# A minibinder at the strand edge of an RVP_2 domain

The starting design is a 63-residue minibinder that lies against an RVP_2 domain-containing protein from Cephalotus follicularis.

Target: MRVHGTIGHCQVILLIDSSSTHNFFNNKVVENSGLSPNSEGSFEVAIANGEKLSSSGLYDGVCIMLQGVPMVVDFYLLPLGGYDAVLGAQWLRTLGPILWEFSKLQMSFSTCGSNVVLQGMHRPENRL

Starting design: SFEEALEEHEDDMFEALQLFAEEGGYDRVIFEIYEEDGKLRMRLRFFNKDNGRSREIVIDISS

Co-folded model of the target and the binder:
Amino acid sequence: MRVHGTIGHCQVILLIDSSSTHNFFNNKVVENSGLSPNSEGSFEVAIANGEKLSSSGLYDGVCIMLQGVPMVVDFYLLPLGGYDAVLGAQWLRTLGPILWEFSKLQMSFSTCGSNVVLQGMHRPENRL
Amino acid sequence: SFEEALEEHEDDMFEALQLFAEEGGYDRVIFEIYEEDGKLRMRLRFFNKDNGRSREIVIDISS
């Protein structure tokens, strides 16, 4: 499910993907947001198909905004297509039970004593 | 199967969940990711609002 959000002051499209173990973002996000890079150079990460890739940077404690809800997330730098960032299992496992309503494209969960409803982006390409 | 739907939709696991659930007549899922024995697992409970049916699946998502 793709959602709109903000990383730093940069508007982004995030993919919520439980088959990804870690969170990733594109170099474009770093360039546009002014985030401080991690000085350590190389990290092995696993992607959805079980393949292991080398990330060039880790950014700890990145503040993001998901549809009015602030969160803090760690990101690995990785080239991505079709979206600016991925929120994976590392983030999802912190949320407890998640209700996903398919026809509404909505995810609901509780975090820090607040109820959160994320609205997914509708994509009509299913019919094309 | 659900596992086959996941493989077909690797870049959008929630699209695979939606397709599987719609074929089974489910309209929503409650899921939770947790660690067990050093491995990540996902518990999914699919629900059908019309007949009250539910189905539970547990999958291993660690790599």

The binder's first strand pairs through backbone hydrogen bonds with the target's Ile98, Trp100 and Phe102. Its second helix covers the target's Ile16, Trp100, Phe102 and Met107, while binder Ile33 reaches a target helix bearing Ala89, Leu92 and Arg93.

All structures and binding changes here come from computation, not experiment. Each variant is compared with the baseline, the best design up to that point.

## Around the paired strands

What do Q18R and I61V do? Binder Gln18 rests on target Phe102, and binder Ile61 grazes target Ser18.

Prediction: Binding is about unchanged. Arg18 keeps the Phe102 contact and Val61 remains peripheral, so the starting design stays the baseline.

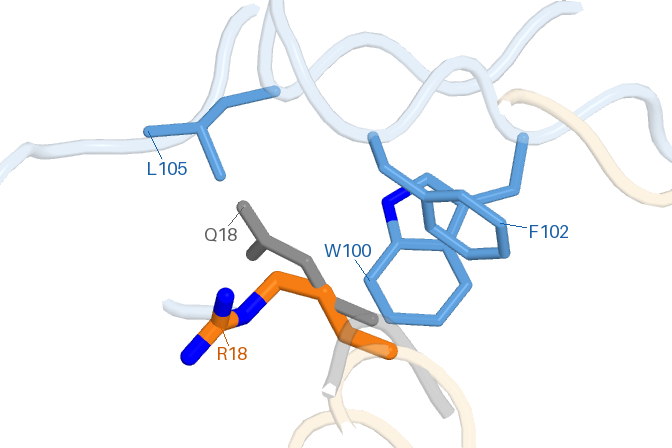
Q18R near target Trp100 and Phe102, with the old side chain gray, the new one orange and target residues blue. Each close-up shows one of several predicted models, with close polar atoms joined by dashes; some don't hold up in repeat predictions, and the text doesn't count them.

How does F31W with L40E fare? Binder Phe31 meets target Ile98 and Met107, and binder Leu40 leans on target Arg93.

Prediction: The variant underperforms in silico. Glu40 forms a salt bridge with Arg93, while Trp31 gives up Met107 and reaches target Ser18 and Leu92. The larger ring may fit poorly, or Leu40's nonpolar contact may be missed.

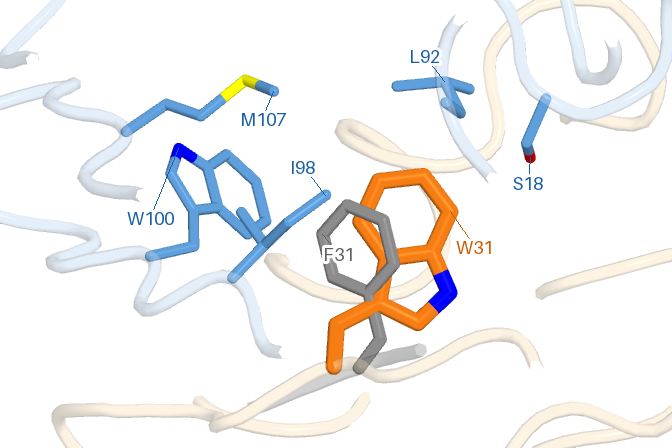
F31W among target Ser18, Leu92, Ile98 and Met107.

What follows from E10Q and R28K? Binder Glu10 skims target Ser19 and Asn49, and binder Arg28 lies across target Leu99 and Glu101.

Prediction: Computed affinity holds level. Gln10 adds a hydrogen bond with Ser19, and Lys28, also long and positive, keeps arginine's partners. Neither mutation is retained.

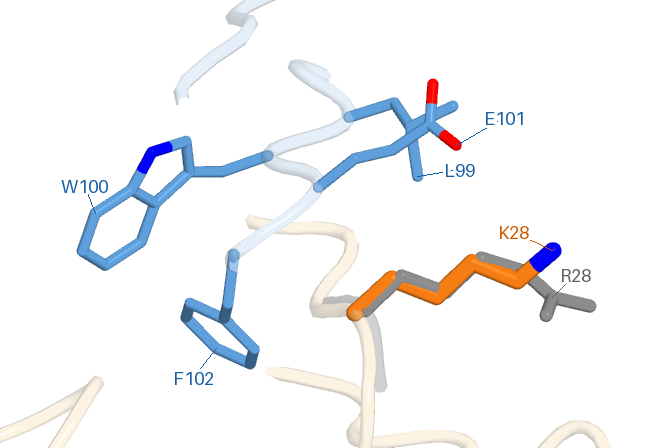
R28K beside target Leu99 and Glu101.

## The face around target Trp100

What happens with F14L and I33L? Binder Phe14 contacts target Ile16, Trp100 and Met107, while binder Ile33 meets target Ser18, Ala89, Leu92 and Arg93.

Prediction: There is little difference, and the baseline stands. Leu14 keeps the old partners and adds Ser18, which Leu33 loses. Both positions remain hydrophobic, plausibly preserving the fit.

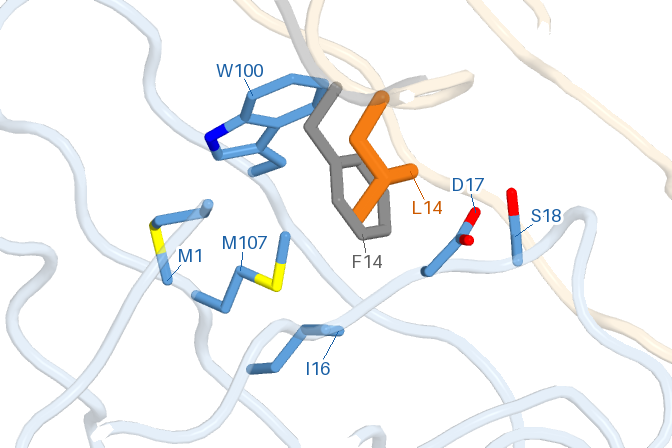
F14L near target Ile16, Ser18, Trp100 and Met107.

And F14L with L17I? Binder Leu17, like Phe14, touches target Trp100.

Prediction: Predicted affinity is higher, and this variant becomes the baseline. Leu14 touches target Ile16, Ser18 and Trp100, and Ile17 stays on Trp100. Binder Phe31 also reaches that ring, and binder Met13 gains a backbone hydrogen bond to target Ser19. The helix may seat better, though neither mutation is tested alone.

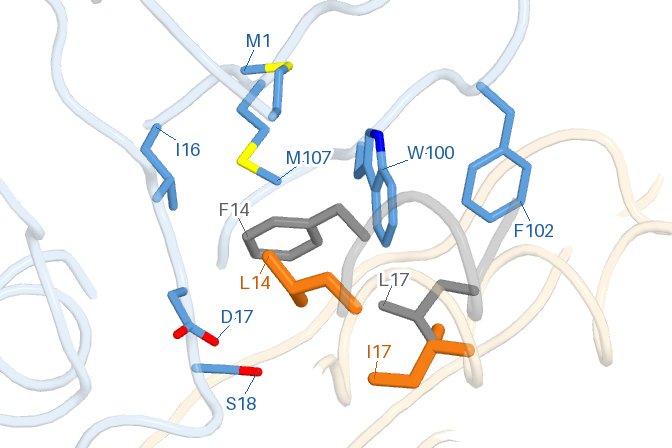
F14L and L17I around target Ile16, Ser18 and Trp100.

## Along the binder's first strand

What is the effect of F31R and Y34F? Binder Phe31 now contacts target Ile98, Trp100 and Met107, whereas binder Tyr34 has no lasting partner.

Prediction: The pair is predicted to impair binding severely. Arg31 hydrogen-bonds to target Ser18 but loses side-chain packing with Ile98 and Met107, and Phe34 stays out of contact. A charge in this hydrophobic patch is the likely cost.

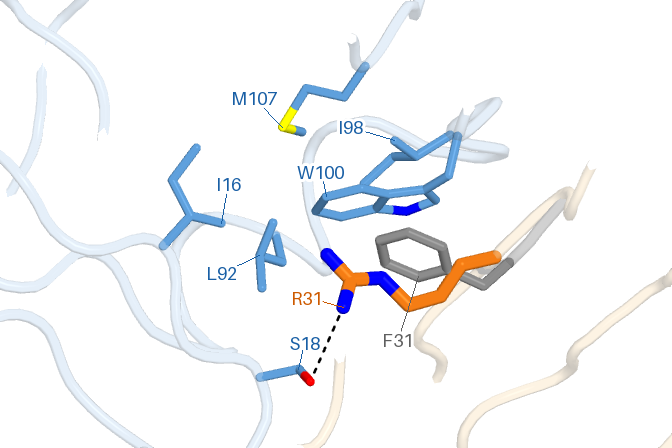
F31R among target Ser18, Ile98, Trp100 and Met107.

How do D27F and F31I compare with the baseline? Binder Asp27 makes a backbone hydrogen bond with target Phe102, and Phe31 covers the hydrophobic patch.

Prediction: Modelled affinity is lower. Phe27 loses the hydrogen bond. Ile31 keeps its backbone pairing but packs only against target Trp100, suggesting that it is too short to span the patch.

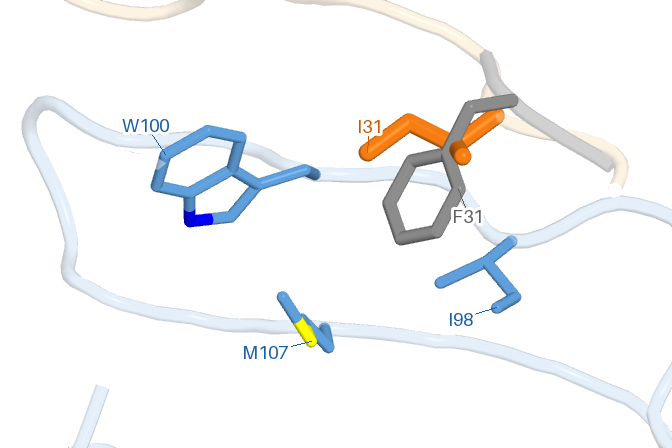
F31I beside target Ile98, Trp100 and Met107.

What if F31I comes with I30D? Binder Ile30, next to Phe31, lies against target Leu99.

Prediction: The variant underperforms badly in silico. Ile31 again packs only against target Trp100, Asp30 hardly reaches Leu99, and binder Glu32 loses target Gly96 and Pro97. Thinner hydrophobic cover, together with aspartate's poor strand propensity, may loosen the pairing.

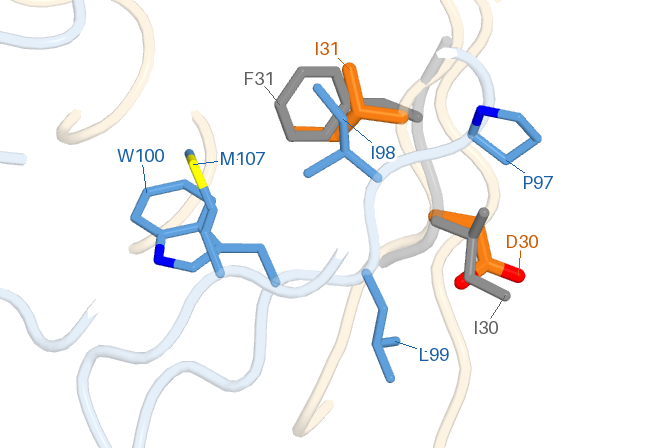
F31I and I30D along target Ile98, Leu99 and Trp100.

What comes of A21D and I33T? Binder Ala21 sits against target Phe102, and binder Ile33 against target Ala89, Leu92 and Arg93.

Prediction: Predicted binding falls sharply, and the binder cannot be placed reliably. There are no contacts to interpret, but both mutations bring polarity to nonpolar contacts, which may be the cause.

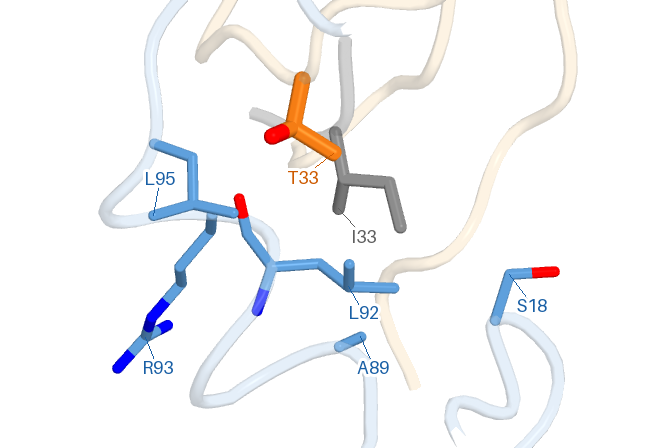
I33T with target Ala89, Leu92 and Arg93.

Where do E32F and M42F lead? Binder Glu32 lies over target Gly96 and Pro97, and binder Met42 just brushes target Ser18.

Prediction: They are predicted to impair binding. Phe42 makes fuller contact with Ser18, but Phe32 largely leaves the loop. A rigid ring may follow that surface less well than flexible glutamate.

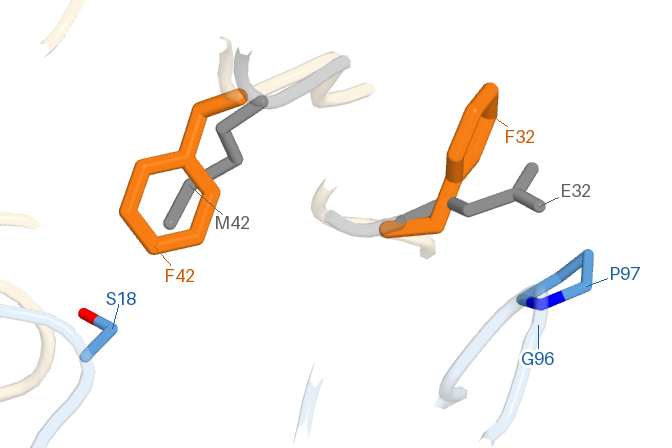
E32F and M42F near target Ser18, Gly96 and Pro97.

## The second helix and neighbouring strand

What do M13I and D27S change? Binder Met13 and Asp27 use their backbones to bond with target Ser19 and Phe102, respectively.

Prediction: Computed affinity is similar, so the baseline is kept. Both bonds survive, as backbone bonds often can when side chains change, and Ile13 adds packing against Ser19.

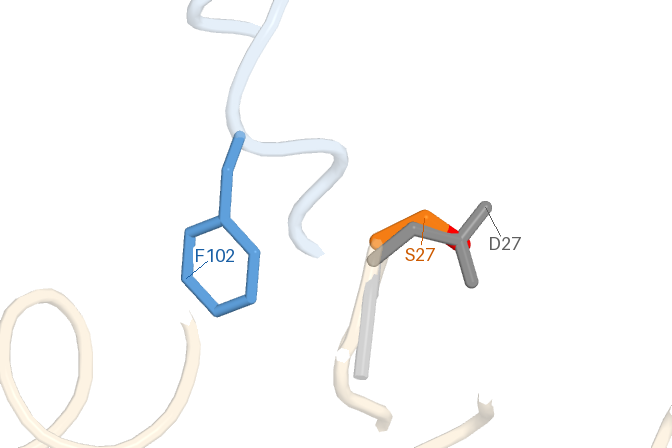
D27S beside target Phe102.

How does L14I with E35Q perform? Binder Leu14 touches target Ile16, Ser18 and Trp100, and binder Glu35 forms a salt bridge with target Arg93.

Prediction: It underperforms in silico. Ile14 retains only Trp100, and Gln35 replaces the salt bridge with a hydrogen bond. Either isoleucine's earlier branching or the lost charge pairing could be responsible.

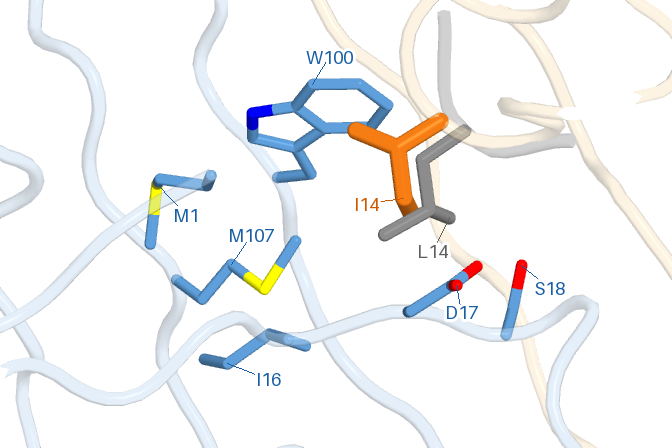
L14I near target Ile16, Ser18 and Trp100.

What about L14K and V29L? Leu14 has the same partners, while binder Val29 pairs with target Trp100 and touches both its ring and target Phe102.

Prediction: Predicted affinity is much lower. Leu29 preserves valine's contacts. Lys14 stays on Trp100 but trades its other packing for a hydrogen bond to target Ile16's backbone, probably poor compensation for a charge in hydrophobic surroundings.

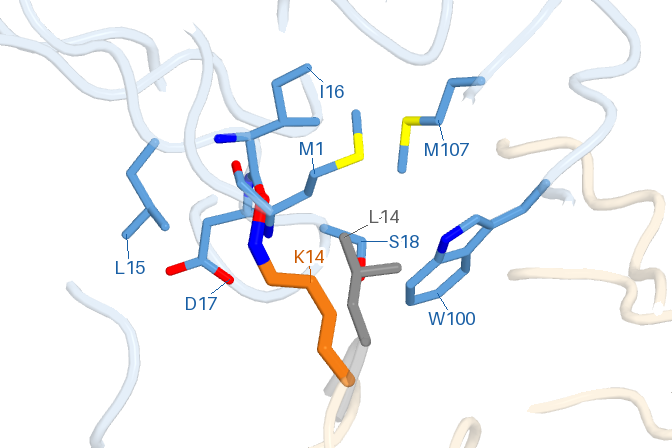
L14K near target Ile16, Ser18 and Trp100.

What results from D27F with Y34Q? Binder Asp27 pairs with target Phe102, and binder Tyr34 makes no steady contact.

Prediction: The variant underperforms in silico. Phe27 keeps the backbone bond this time, and Gln34 has no partner, so the contacts leave the decline unexplained.

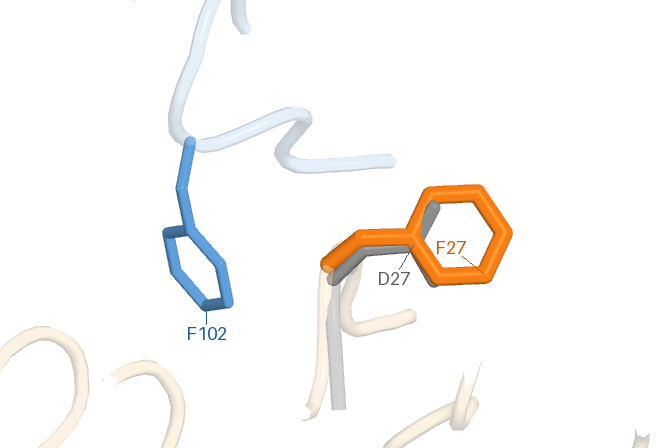
D27F beside target Phe102.

How do L14Y and V29M fare? Binder Leu14 and Val29 both touch target Trp100, with Leu14 also reaching target Ile16 and Ser18.

Prediction: Modelled affinity drops. Met29 keeps valine's partners, while Tyr14 holds Trp100 but exchanges Ile16 and Ser18 for target Met1. Since phenylalanine reaches Ile16 from here, the hydroxyl may matter more than the ring.

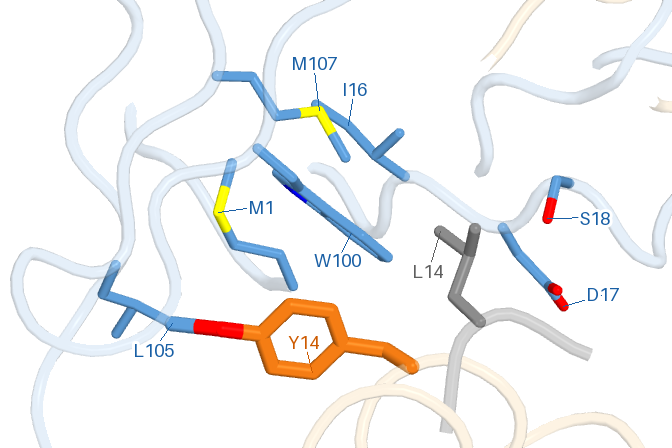
L14Y among target Met1, Ile16, Ser18 and Trp100.

## Target Phe102 and the flanking contacts

What does Q18R do alongside S63Q? Binder Gln18 now touches target Trp100 and Phe102, and the binder's terminal Ser63 grazes target Thr21.

Prediction: The pair is predicted to improve binding and becomes the baseline. Arg18 keeps both aromatic partners, and the longer Gln63 hydrogen-bonds to target Ser19's backbone. That bond may help, but the earlier, neutral Q18R variant had a different background, so the credit cannot be divided.

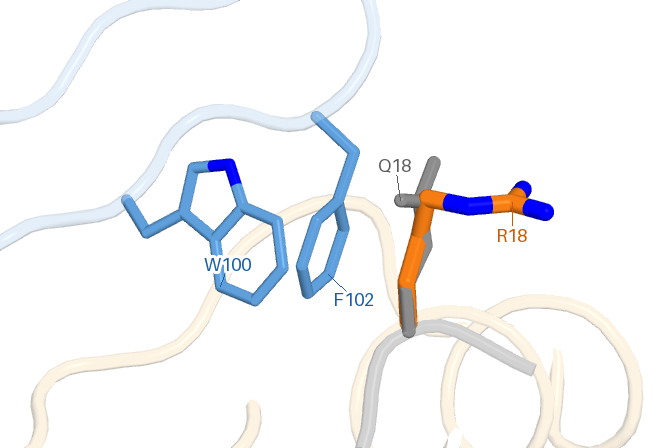
Q18R against target Trp100 and Phe102.

What follows from R28Q and I33V? Binder Arg28 spans target Leu99 and Glu101, and binder Ile33 meets target Ala89, Leu92 and Arg93.

Prediction: Binding is essentially level, and neither mutation is kept. Gln28 holds the same partners, suggesting that positive charge is dispensable there. The smaller Val33 loses Ala89 but retains Leu92 and Arg93.

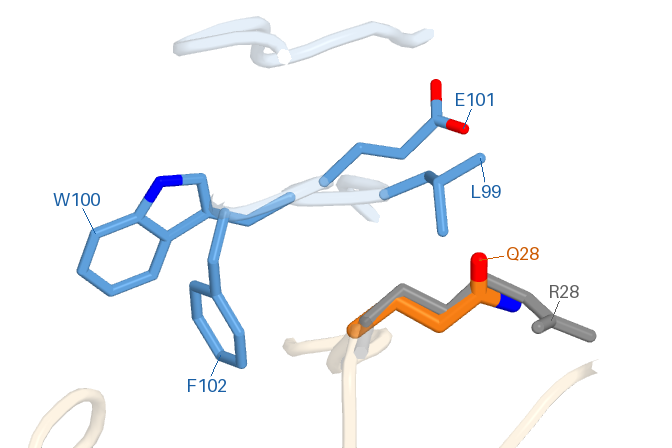
R28Q beside target Leu99 and Glu101.

What happens with V29F and E32Y? Binder Val29 contacts target Trp100 and Phe102, and binder Glu32 covers target Gly96 and Pro97.

Prediction: Computed affinity is far lower. Phe29 keeps its partners, but binder Ile17 and Arg18 lose Trp100, and binder Phe31 loses target Met107, which suggests crowding. Tyr32, like phenylalanine before it, makes only glancing contact with the loop.

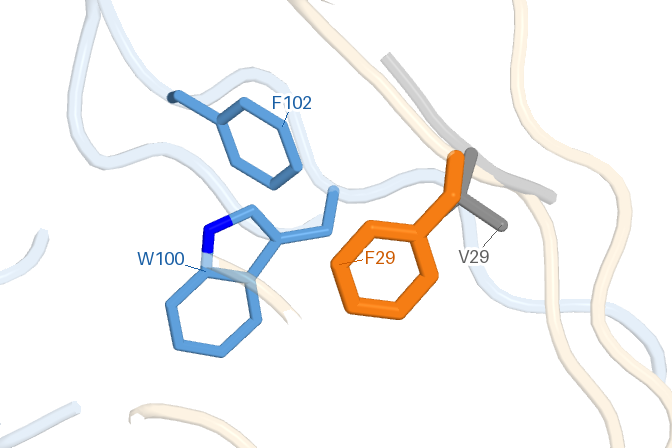
V29F against target Trp100 and Phe102.

## The whole interface

The best design carries F14L, L17I, Q18R and S63Q. It far outperforms the start in silico, with a confidently predicted interface.

Final design: SFEEALEEHEDDMLEAIRLFAEEGGYDRVIFEIYEEDGKLRMRLRFFNKDNGRSREIVIDISQ

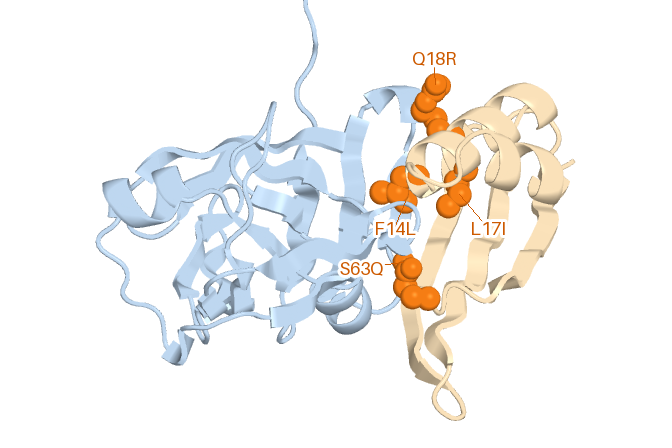
The final complex, with the target pale blue, the binder pale orange and the mutated side chains as orange spheres.

The predictions favor a binder strand paired with target Ile98, Trp100 and Phe102, with hydrophobic side chains covering the adjoining face. On the binder, that means Phe31 spanning the patch, compact Val29, nonpolar Ile30 and an aliphatic residue at 33. The helix contributes Leu14, Ile17 and small Ala21, with Arg18 against the target's aromatic rings. At the edges, the favored design has binder Glu35 paired with target Arg93 and binder Gln63 bonded to target Ser19, while binder position 28 accepts arginine, lysine or glutamine.

Because mutations come in pairs, the warnings are inferences. The predictions disfavor charge at binder positions 14, 21, 30 and 31, replacements for Phe31, larger residues at 29, and aromatic rings at 27 or 32. In these models, a new polar bond does not appear to make up for lost hydrophobic fit at the centre.